# An antibody against a Chlamydiota CdiI immunity protein

The surface this antibody Fv covers is mostly helical, a mix of acidic, basic and hydrophobic side chains with short stretches of loop alongside. It belongs to a CdiI immunity protein domain-containing protein from Chlamydiota. All structures and outcomes here are computed rather than measured, resting on how a prediction model builds and rates the interface.

Target sequence: MDIDREQILISVLETIEGISDKEYQKRVWIRGVGPECDDFDETVCNFFGDGNPLIENYKDFGITESQYHLLVKFRDEFNDFCRGPALEYYLPQLFIDTPEWGKIMEMAKEVLKAFNFHKE

Starting antibody: VH: QVQLQQSGPRLVRPSQTLSLTCAISGDSISTGGVGWSWIRQSPSRGLEWLGRTGFGGEWVNYYAVSVKSRITVNPDTSRNQFTLQLNSVTPEDTALYYCARLVVERGKGPYLDYWGQGTLVTVSS VL: QSALTQPASVSGSPGQSITISCTGTSSGKGYILFVSWYQQHPDKAPKVLLYDESKRASGVSSRFSGSKSGNTASLTISGLQAEDQADYHCSSGPTPMREVFGGGTKLTVL

Predicted starting complex, target first:
């Protein structure tokens, strides 16, 4: 895997880490506190923008079949959330404590575990 | 069939409030999976989304950054309609105003399936 | 703040195919989510043609098709007919929370 592909993979995993972290979401998406320029809209764009090509070409990224299946399952469930519950709730402060979002966060954690990813 | 019928004044003086109403037939304003939007169209800016209201356990509003300080979109469940109020208008608010229903159902994605007939509002002294 | 770029005009002859593009900004990292397309004849409200990049709305002819590749969505009209002369608008947002429209494309049928 070349350096450009490694950076793409890291970027996707960092985005998934933000999706898994409710305290990050409260601080950054809702309260707007800290140096980050991020919100739910940017998270959705960043994930699908880099994540879809990564999934379509996963063998080029050195991703195992097990990691690939978890990524695809997460991508599909997150897409369904964006096309359904997110529209119904409209704002992160209304959905981050819902069971539907809780499922997305848990799936994000399973992906991160499968990649042995953690932010320092 | 769902129909959106617009009403309201066509001439508004600068600094006043533009107020339009969109009456809904064939659907309930409280229907889950949809939103109720206002869009305007002008030669200089084309189509421009202004704001939306929708029901998802409670009423929630979204407004475009360009007008968020001046806009209110209000649902009226008893009359099955929603309104646009745009405060402090200037001649640059002259446009053809549309209301439209946003489909937000799972698996269908967001799109505007029913539009009102349009109301040309002129802002002039 | 239109984040979507469309050509101002396109033209074609009856029976030909034409394609209208809709390109998102690089701030979306090459991804546009939830693309829909609208047809607008003079003095009429827009009418939805496609949603979710390629799905046709009810009653829309199969001559209208759509696709997305990277940050560009495309509307293709095959078998061009005189009544296809209209303005075409794309709409998208990085999320379902907001909507943006492209600048619109005037299609002329010659």

Numbering is sequential along each chain, and antibody residues are marked heavy or light. Each design adds a mutation to the baseline, the best design so far. The starting antibody has no reliable predicted position on the target.

## Heavy CDR1 and light CDR3

What happens when heavy V34Y puts an aromatic ring into CDR1? The mutation is predicted to be neutral, and the baseline stays. Neither version settles convincingly on the target, so there are no contacts to compare.

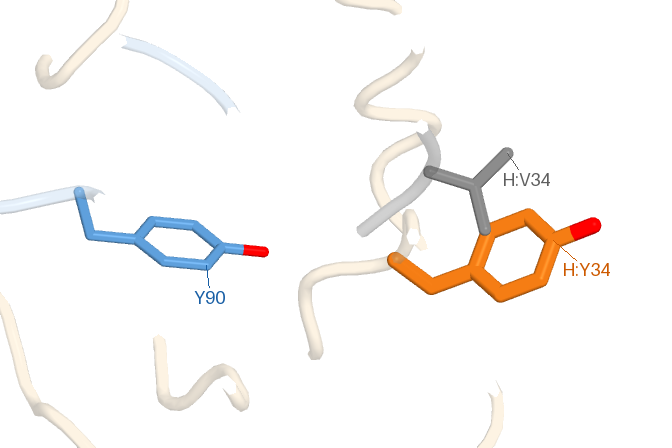
Heavy V34Y is shown with target Y90, the old side chain in gray, the new one in orange and the target in blue. Each close-up shows one of several predicted models, with close polar atoms joined by dashes; the text goes by what most predictions agree on, which may be fewer bonds.

And what of light P96I, in CDR3? It is expected to help, and this design becomes the baseline. The antibody now takes a definite position, with the isoleucine against target L87 and Y90. A branched hydrocarbon plausibly suits that leucine and aromatic ring, though removing proline may also let the loop adjust.

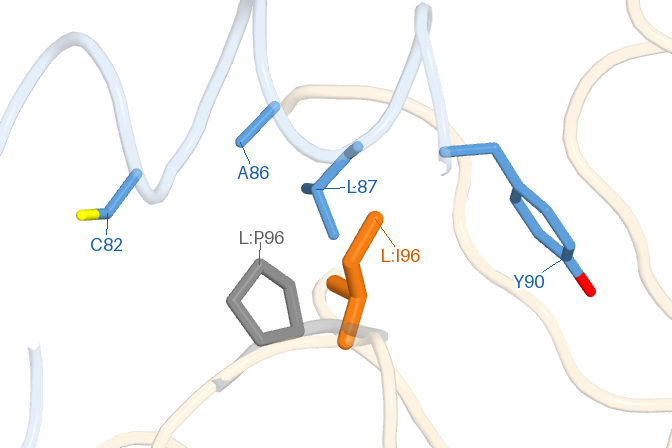
Light P96I appears with target C82, A86, L87 and Y90.

## The light chain along the helices

How does the smaller, polar side chain of light F34S fare in CDR1? It scores below the baseline. Phenylalanine lies against target R83, whereas with serine the antibody's placement becomes uncertain. The ring probably offers the long arginine a flat surface that serine cannot supply.

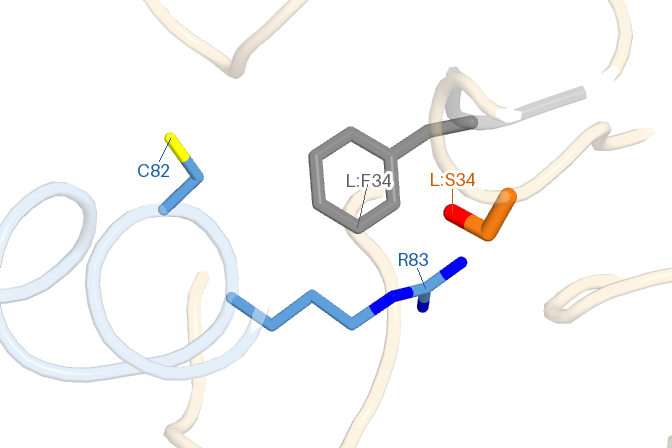
Light F34S is drawn with target C82 and R83.

What if light Y31G removes a side chain from the same loop? This is predicted to be damaging. Tyrosine covers target C45, F48 and G49, while glycine only grazes C45 and G49. A glycine in the target's helix leaves room for a ring, and that space presumably now goes unfilled.

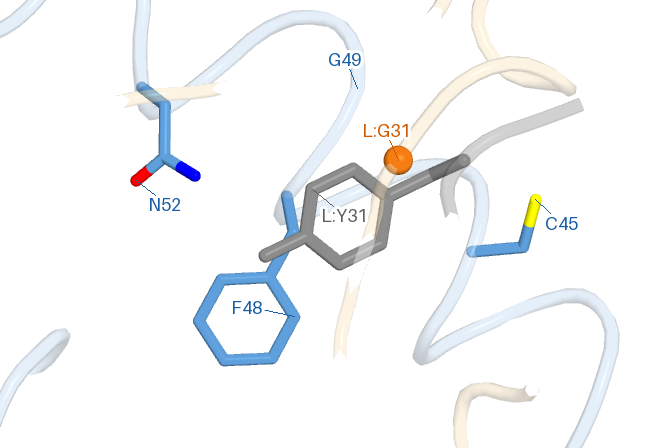
Light Y31G is shown with target C45, F48, G49 and N52.

Does moving a branch point matter, as in light I96L? The mutation is predicted to be tolerated, and the baseline keeps isoleucine. Both side chains rest on target L87 and Y90, suggesting that either hydrophobic shape serves. A hydrogen bond from the light L33 backbone to target R83 disappears without evident cost.

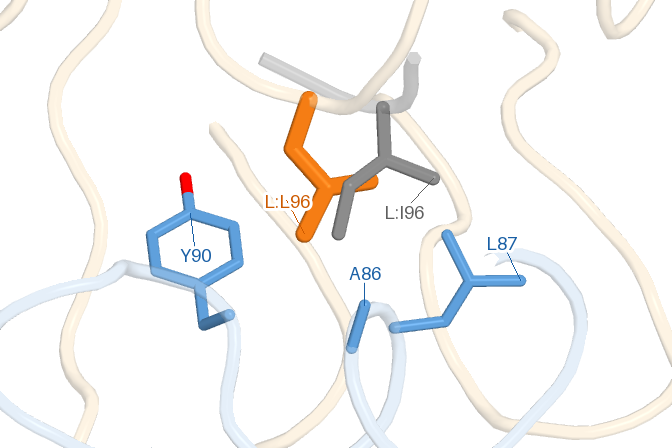
Light I96L appears with target A86, L87 and Y90.

What does light P94A do by opening a proline ring in CDR3? It scores about level with the baseline and is not carried forward. Proline meets target D41 and C45, while alanine meets target V44, apparently an even trade.

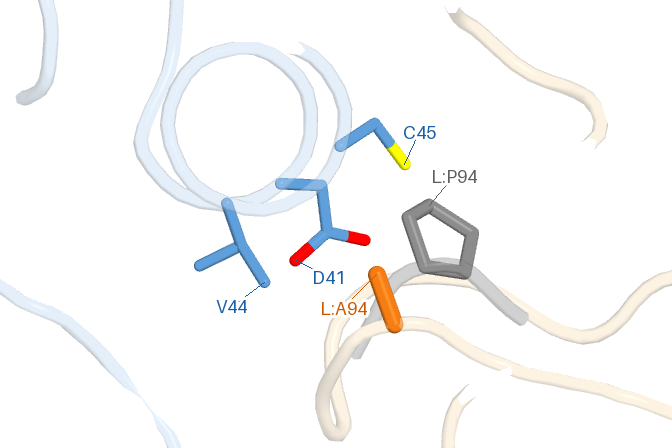
Light P94A is drawn with target D41, V44 and C45.

What follows when light Y31F removes only a hydroxyl? It is expected to hurt. The ring keeps target F48 and G49 but loses C45. Meanwhile, target R83 gains a backbone hydrogen bond with heavy G107, loses its bond to light L33 and is no longer near the like charge of light K68. These shifts are mixed, but the hydroxyl may help seat the ring.

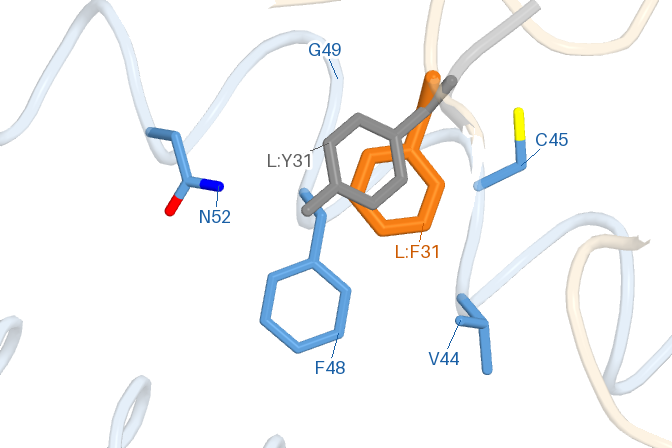
Light Y31F is shown with target V44, C45, F48, G49 and N52.

## CDR1 in both chains

What comes of adding an acid with heavy G35E? The mutation is predicted to be deleterious. Glycine just brushes target Y90, and the glutamate design has no dependable placement. Either bulk or charge could be responsible.

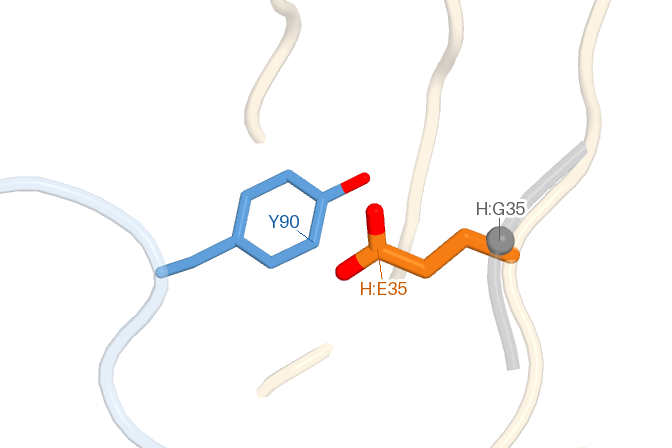
Heavy G35E, overlaid on the earlier design's pose, appears with target Y90.

How about light Y31S, which offers a hydroxyl without a ring? This design scores below the baseline. Tyrosine's packing against target C45, F48 and G49 gives way to an uncertain complex. Taken together, glycine, phenylalanine and serine suggest that the position needs both the ring and its hydroxyl.

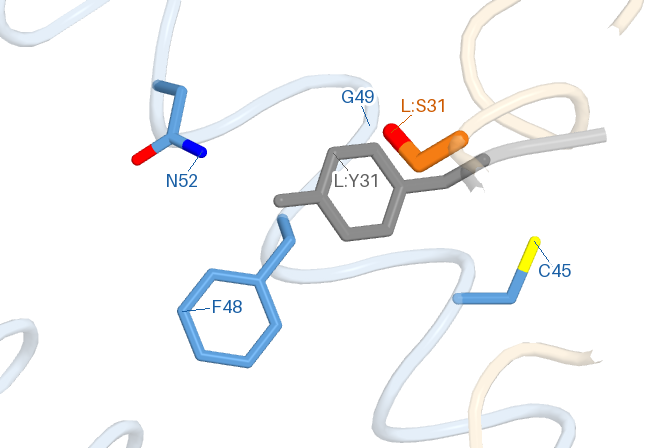
Light Y31S is drawn with target C45, F48, G49 and N52.

## The charged edges

What does a longer acid do in CDR2, as in light D52E? It is predicted to be neutral, so aspartate stays. The salt bridge to target R83 dwindles to a glancing contact, and light P94 loses target C45. That particular bridge seems dispensable, at least while the negative charge remains.

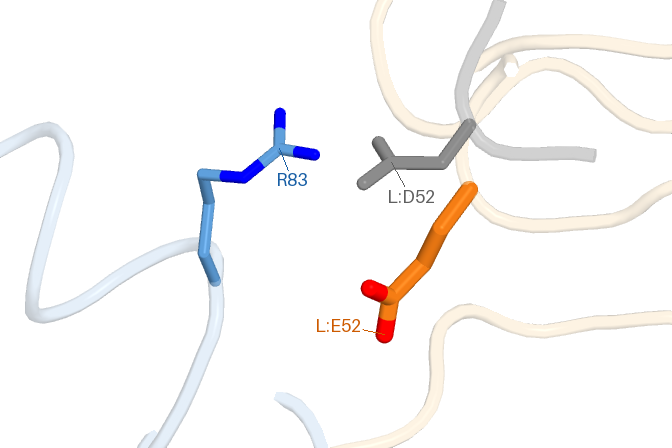
Light D52E is shown with target R83.

And if light R98L trades a charge for a hydrocarbon in CDR3? That is expected to hurt. Arginine forms salt bridges with target D39, E42 and D41, also packing against the last and hydrogen bonding to it through the backbone. With leucine, the model cannot place the antibody confidently. A positive charge likely helps orient the loop over this acidic cluster.

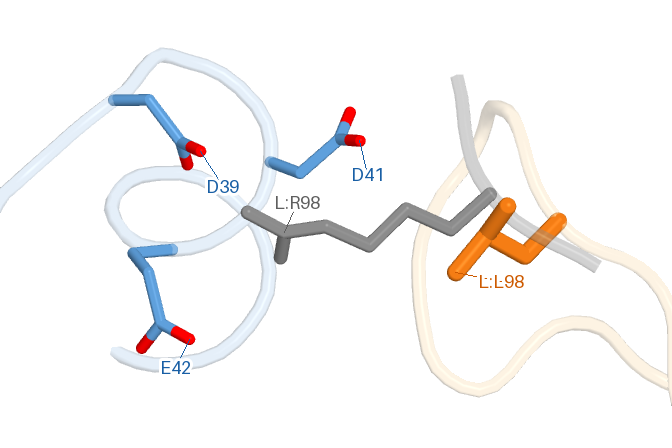
Light R98L appears with target D39, D41 and E42.

What does heavy G33K change by adding a positive charge to CDR1? It is predicted to be advantageous and joins the baseline. Glycine has no lasting contact, whereas lysine just reaches target E88; elsewhere, light K29 comes to rest on target N46. Attraction to the glutamate may contribute, though so faint a contact is thin evidence.

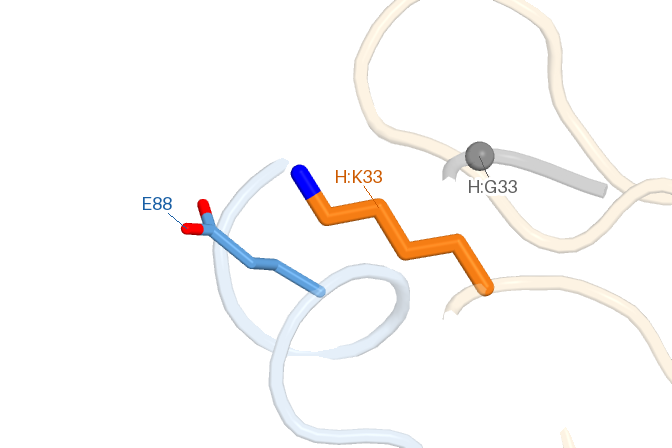
Heavy G33K is drawn with target E88.

## CDR3 in both chains

What about removing a positive charge with heavy K108S? The design scores above the baseline and replaces it. Neither residue touches the target consistently, and the light L33 backbone loses its hydrogen bond to target R83. The contacts do not explain the gain.

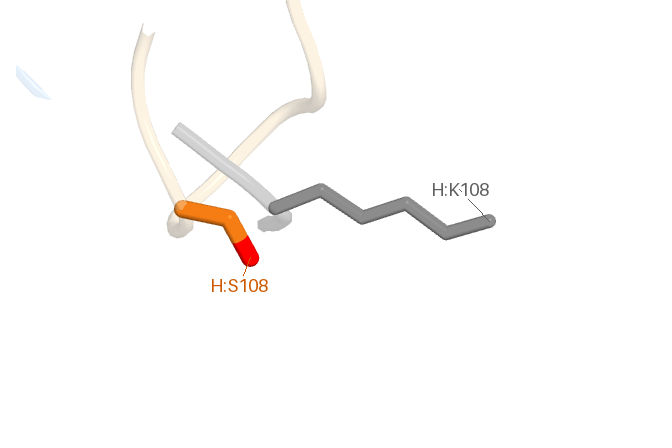
Heavy K108S is shown with no target residue near enough to draw.

How does light P94A fare with heavy G33K and K108S in place? Here it is predicted to be beneficial, and it is kept. Proline touches target D41, V44 and C45, and alanine only D41. Across the interface, heavy K33 gains a salt bridge to target E88 as heavy R106 loses its bridge and packing there. Target Y90 trades a hydrogen bond with heavy R52 for one with the heavy F55 backbone. The gain may come from this wider resettling, and it shows that a mutation's effect can depend on its background.

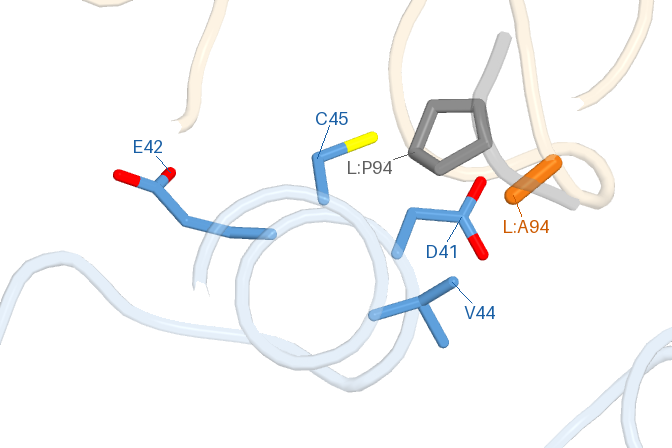
Light P94A appears with target D41, E42, V44 and C45.

What happens when heavy R106Y swaps a charge for a ring? The design scores far below the baseline. Tyrosine keeps arginine's contact with target G84 and adds E88, while light A94 gains target V44, but the heavy F55 backbone bond to target Y90 disappears. Losing that bond, or a positive charge near the glutamate, may outweigh the added packing.

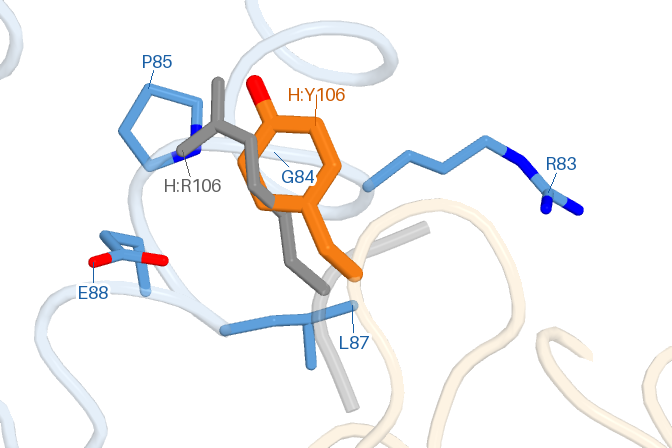
Heavy R106Y is drawn with target R83, G84, P85, L87 and E88.

How does a polar ring fare in light I96H? It is predicted to be severely damaging. Isoleucine now lies against target Y90 and L91. Histidine keeps Y90 and hydrogen bonds to its backbone but loses L91, and the heavy F55 bond to target Y90 is lost as well. With leucine tolerated earlier, this patch appears to prefer a branched hydrocarbon.

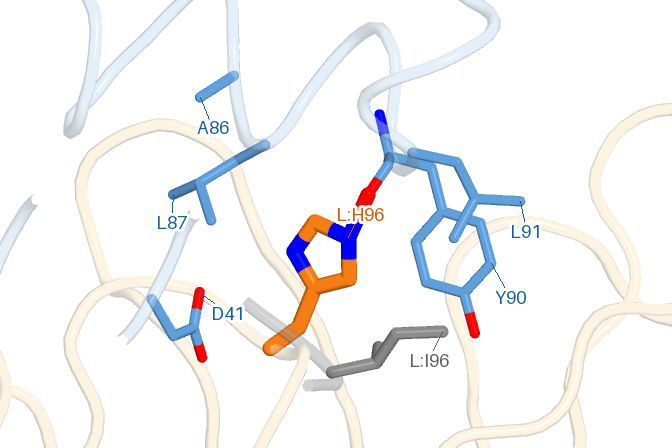
Light I96H is shown with target D41, A86, L87, Y90 and L91.

And what does an amide do next door, in light M97Q? It is expected to help and enters the baseline. Like methionine, glutamine packs against target D39, D41 and P92 and bonds to D41 through its own backbone. It gives up packing on target F40 but adds hydrogen bonds to the backbones of F40 and D41, while heavy R106 regains contact with target E88. The amide probably satisfies backbone groups that methionine cannot.

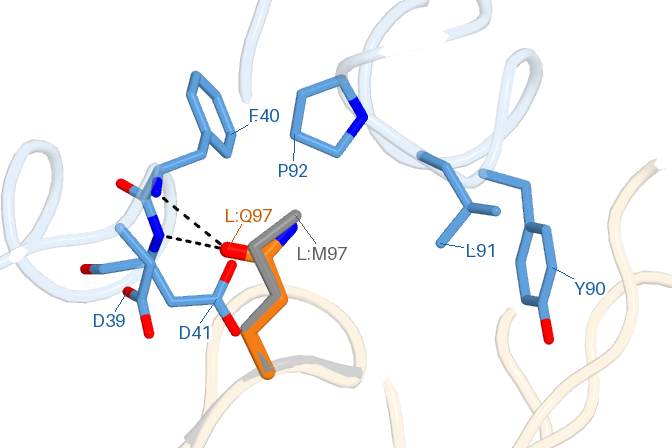
Light M97Q appears with target D39, F40, D41, Y90, L91 and P92.

## The whole interface

The best design carries heavy G33K and K108S with light P94A, P96I and M97Q. It scores far above the start, and its interface is predicted with confidence.

Final antibody: VH: QVQLQQSGPRLVRPSQTLSLTCAISGDSISTGKVGWSWIRQSPSRGLEWLGRTGFGGEWVNYYAVSVKSRITVNPDTSRNQFTLQLNSVTPEDTALYYCARLVVERGSGPYLDYWGQGTLVTVSS VL: QSALTQPASVSGSPGQSITISCTGTSSGKGYILFVSWYQQHPDKAPKVLLYDESKRASGVSSRFSGSKSGNTASLTISGLQAEDQADYHCSSGATIQREVFGGGTKLTVL

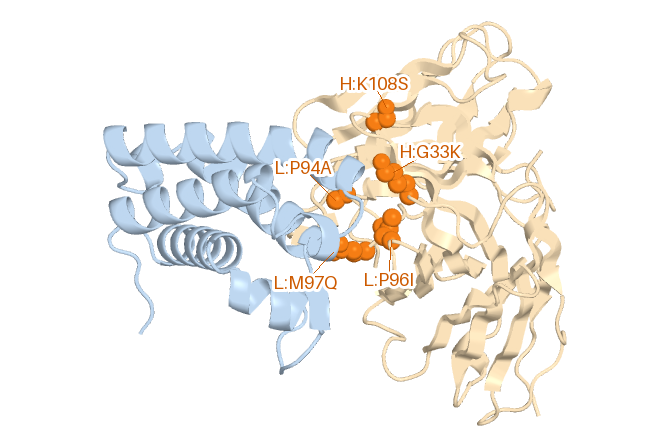
The final complex shows the target in pale blue and the antibody in pale orange, with side chains that differ from the start as orange spheres.

The predictions favor a light CDR3 that spans two kinds of surface. Light 96 needs a branched hydrophobic side chain for the patch around target Y90, while glutamine at light 97 suits the backbone of target F40 and D41. Alanine at light 94 is favored once the heavy mutations are present. Arginine is preferred to leucine at light 98, beside the acidic cluster, although its salt bridges are absent from the final model.

In light CDR1, they favor tyrosine at 31 over target C45, F48 and G49, and phenylalanine at 34 against target R83, where either acid serves at light 52. On the heavy chain, they favor lysine at 33 and arginine at 106 near target E88, serine at 108, and backbone hydrogen bonds to target Y90. They count against trimming the light CDR1 aromatics, putting histidine at light 96 or glutamate at heavy 35, and trading the arginine at heavy 106 for tyrosine's extra packing.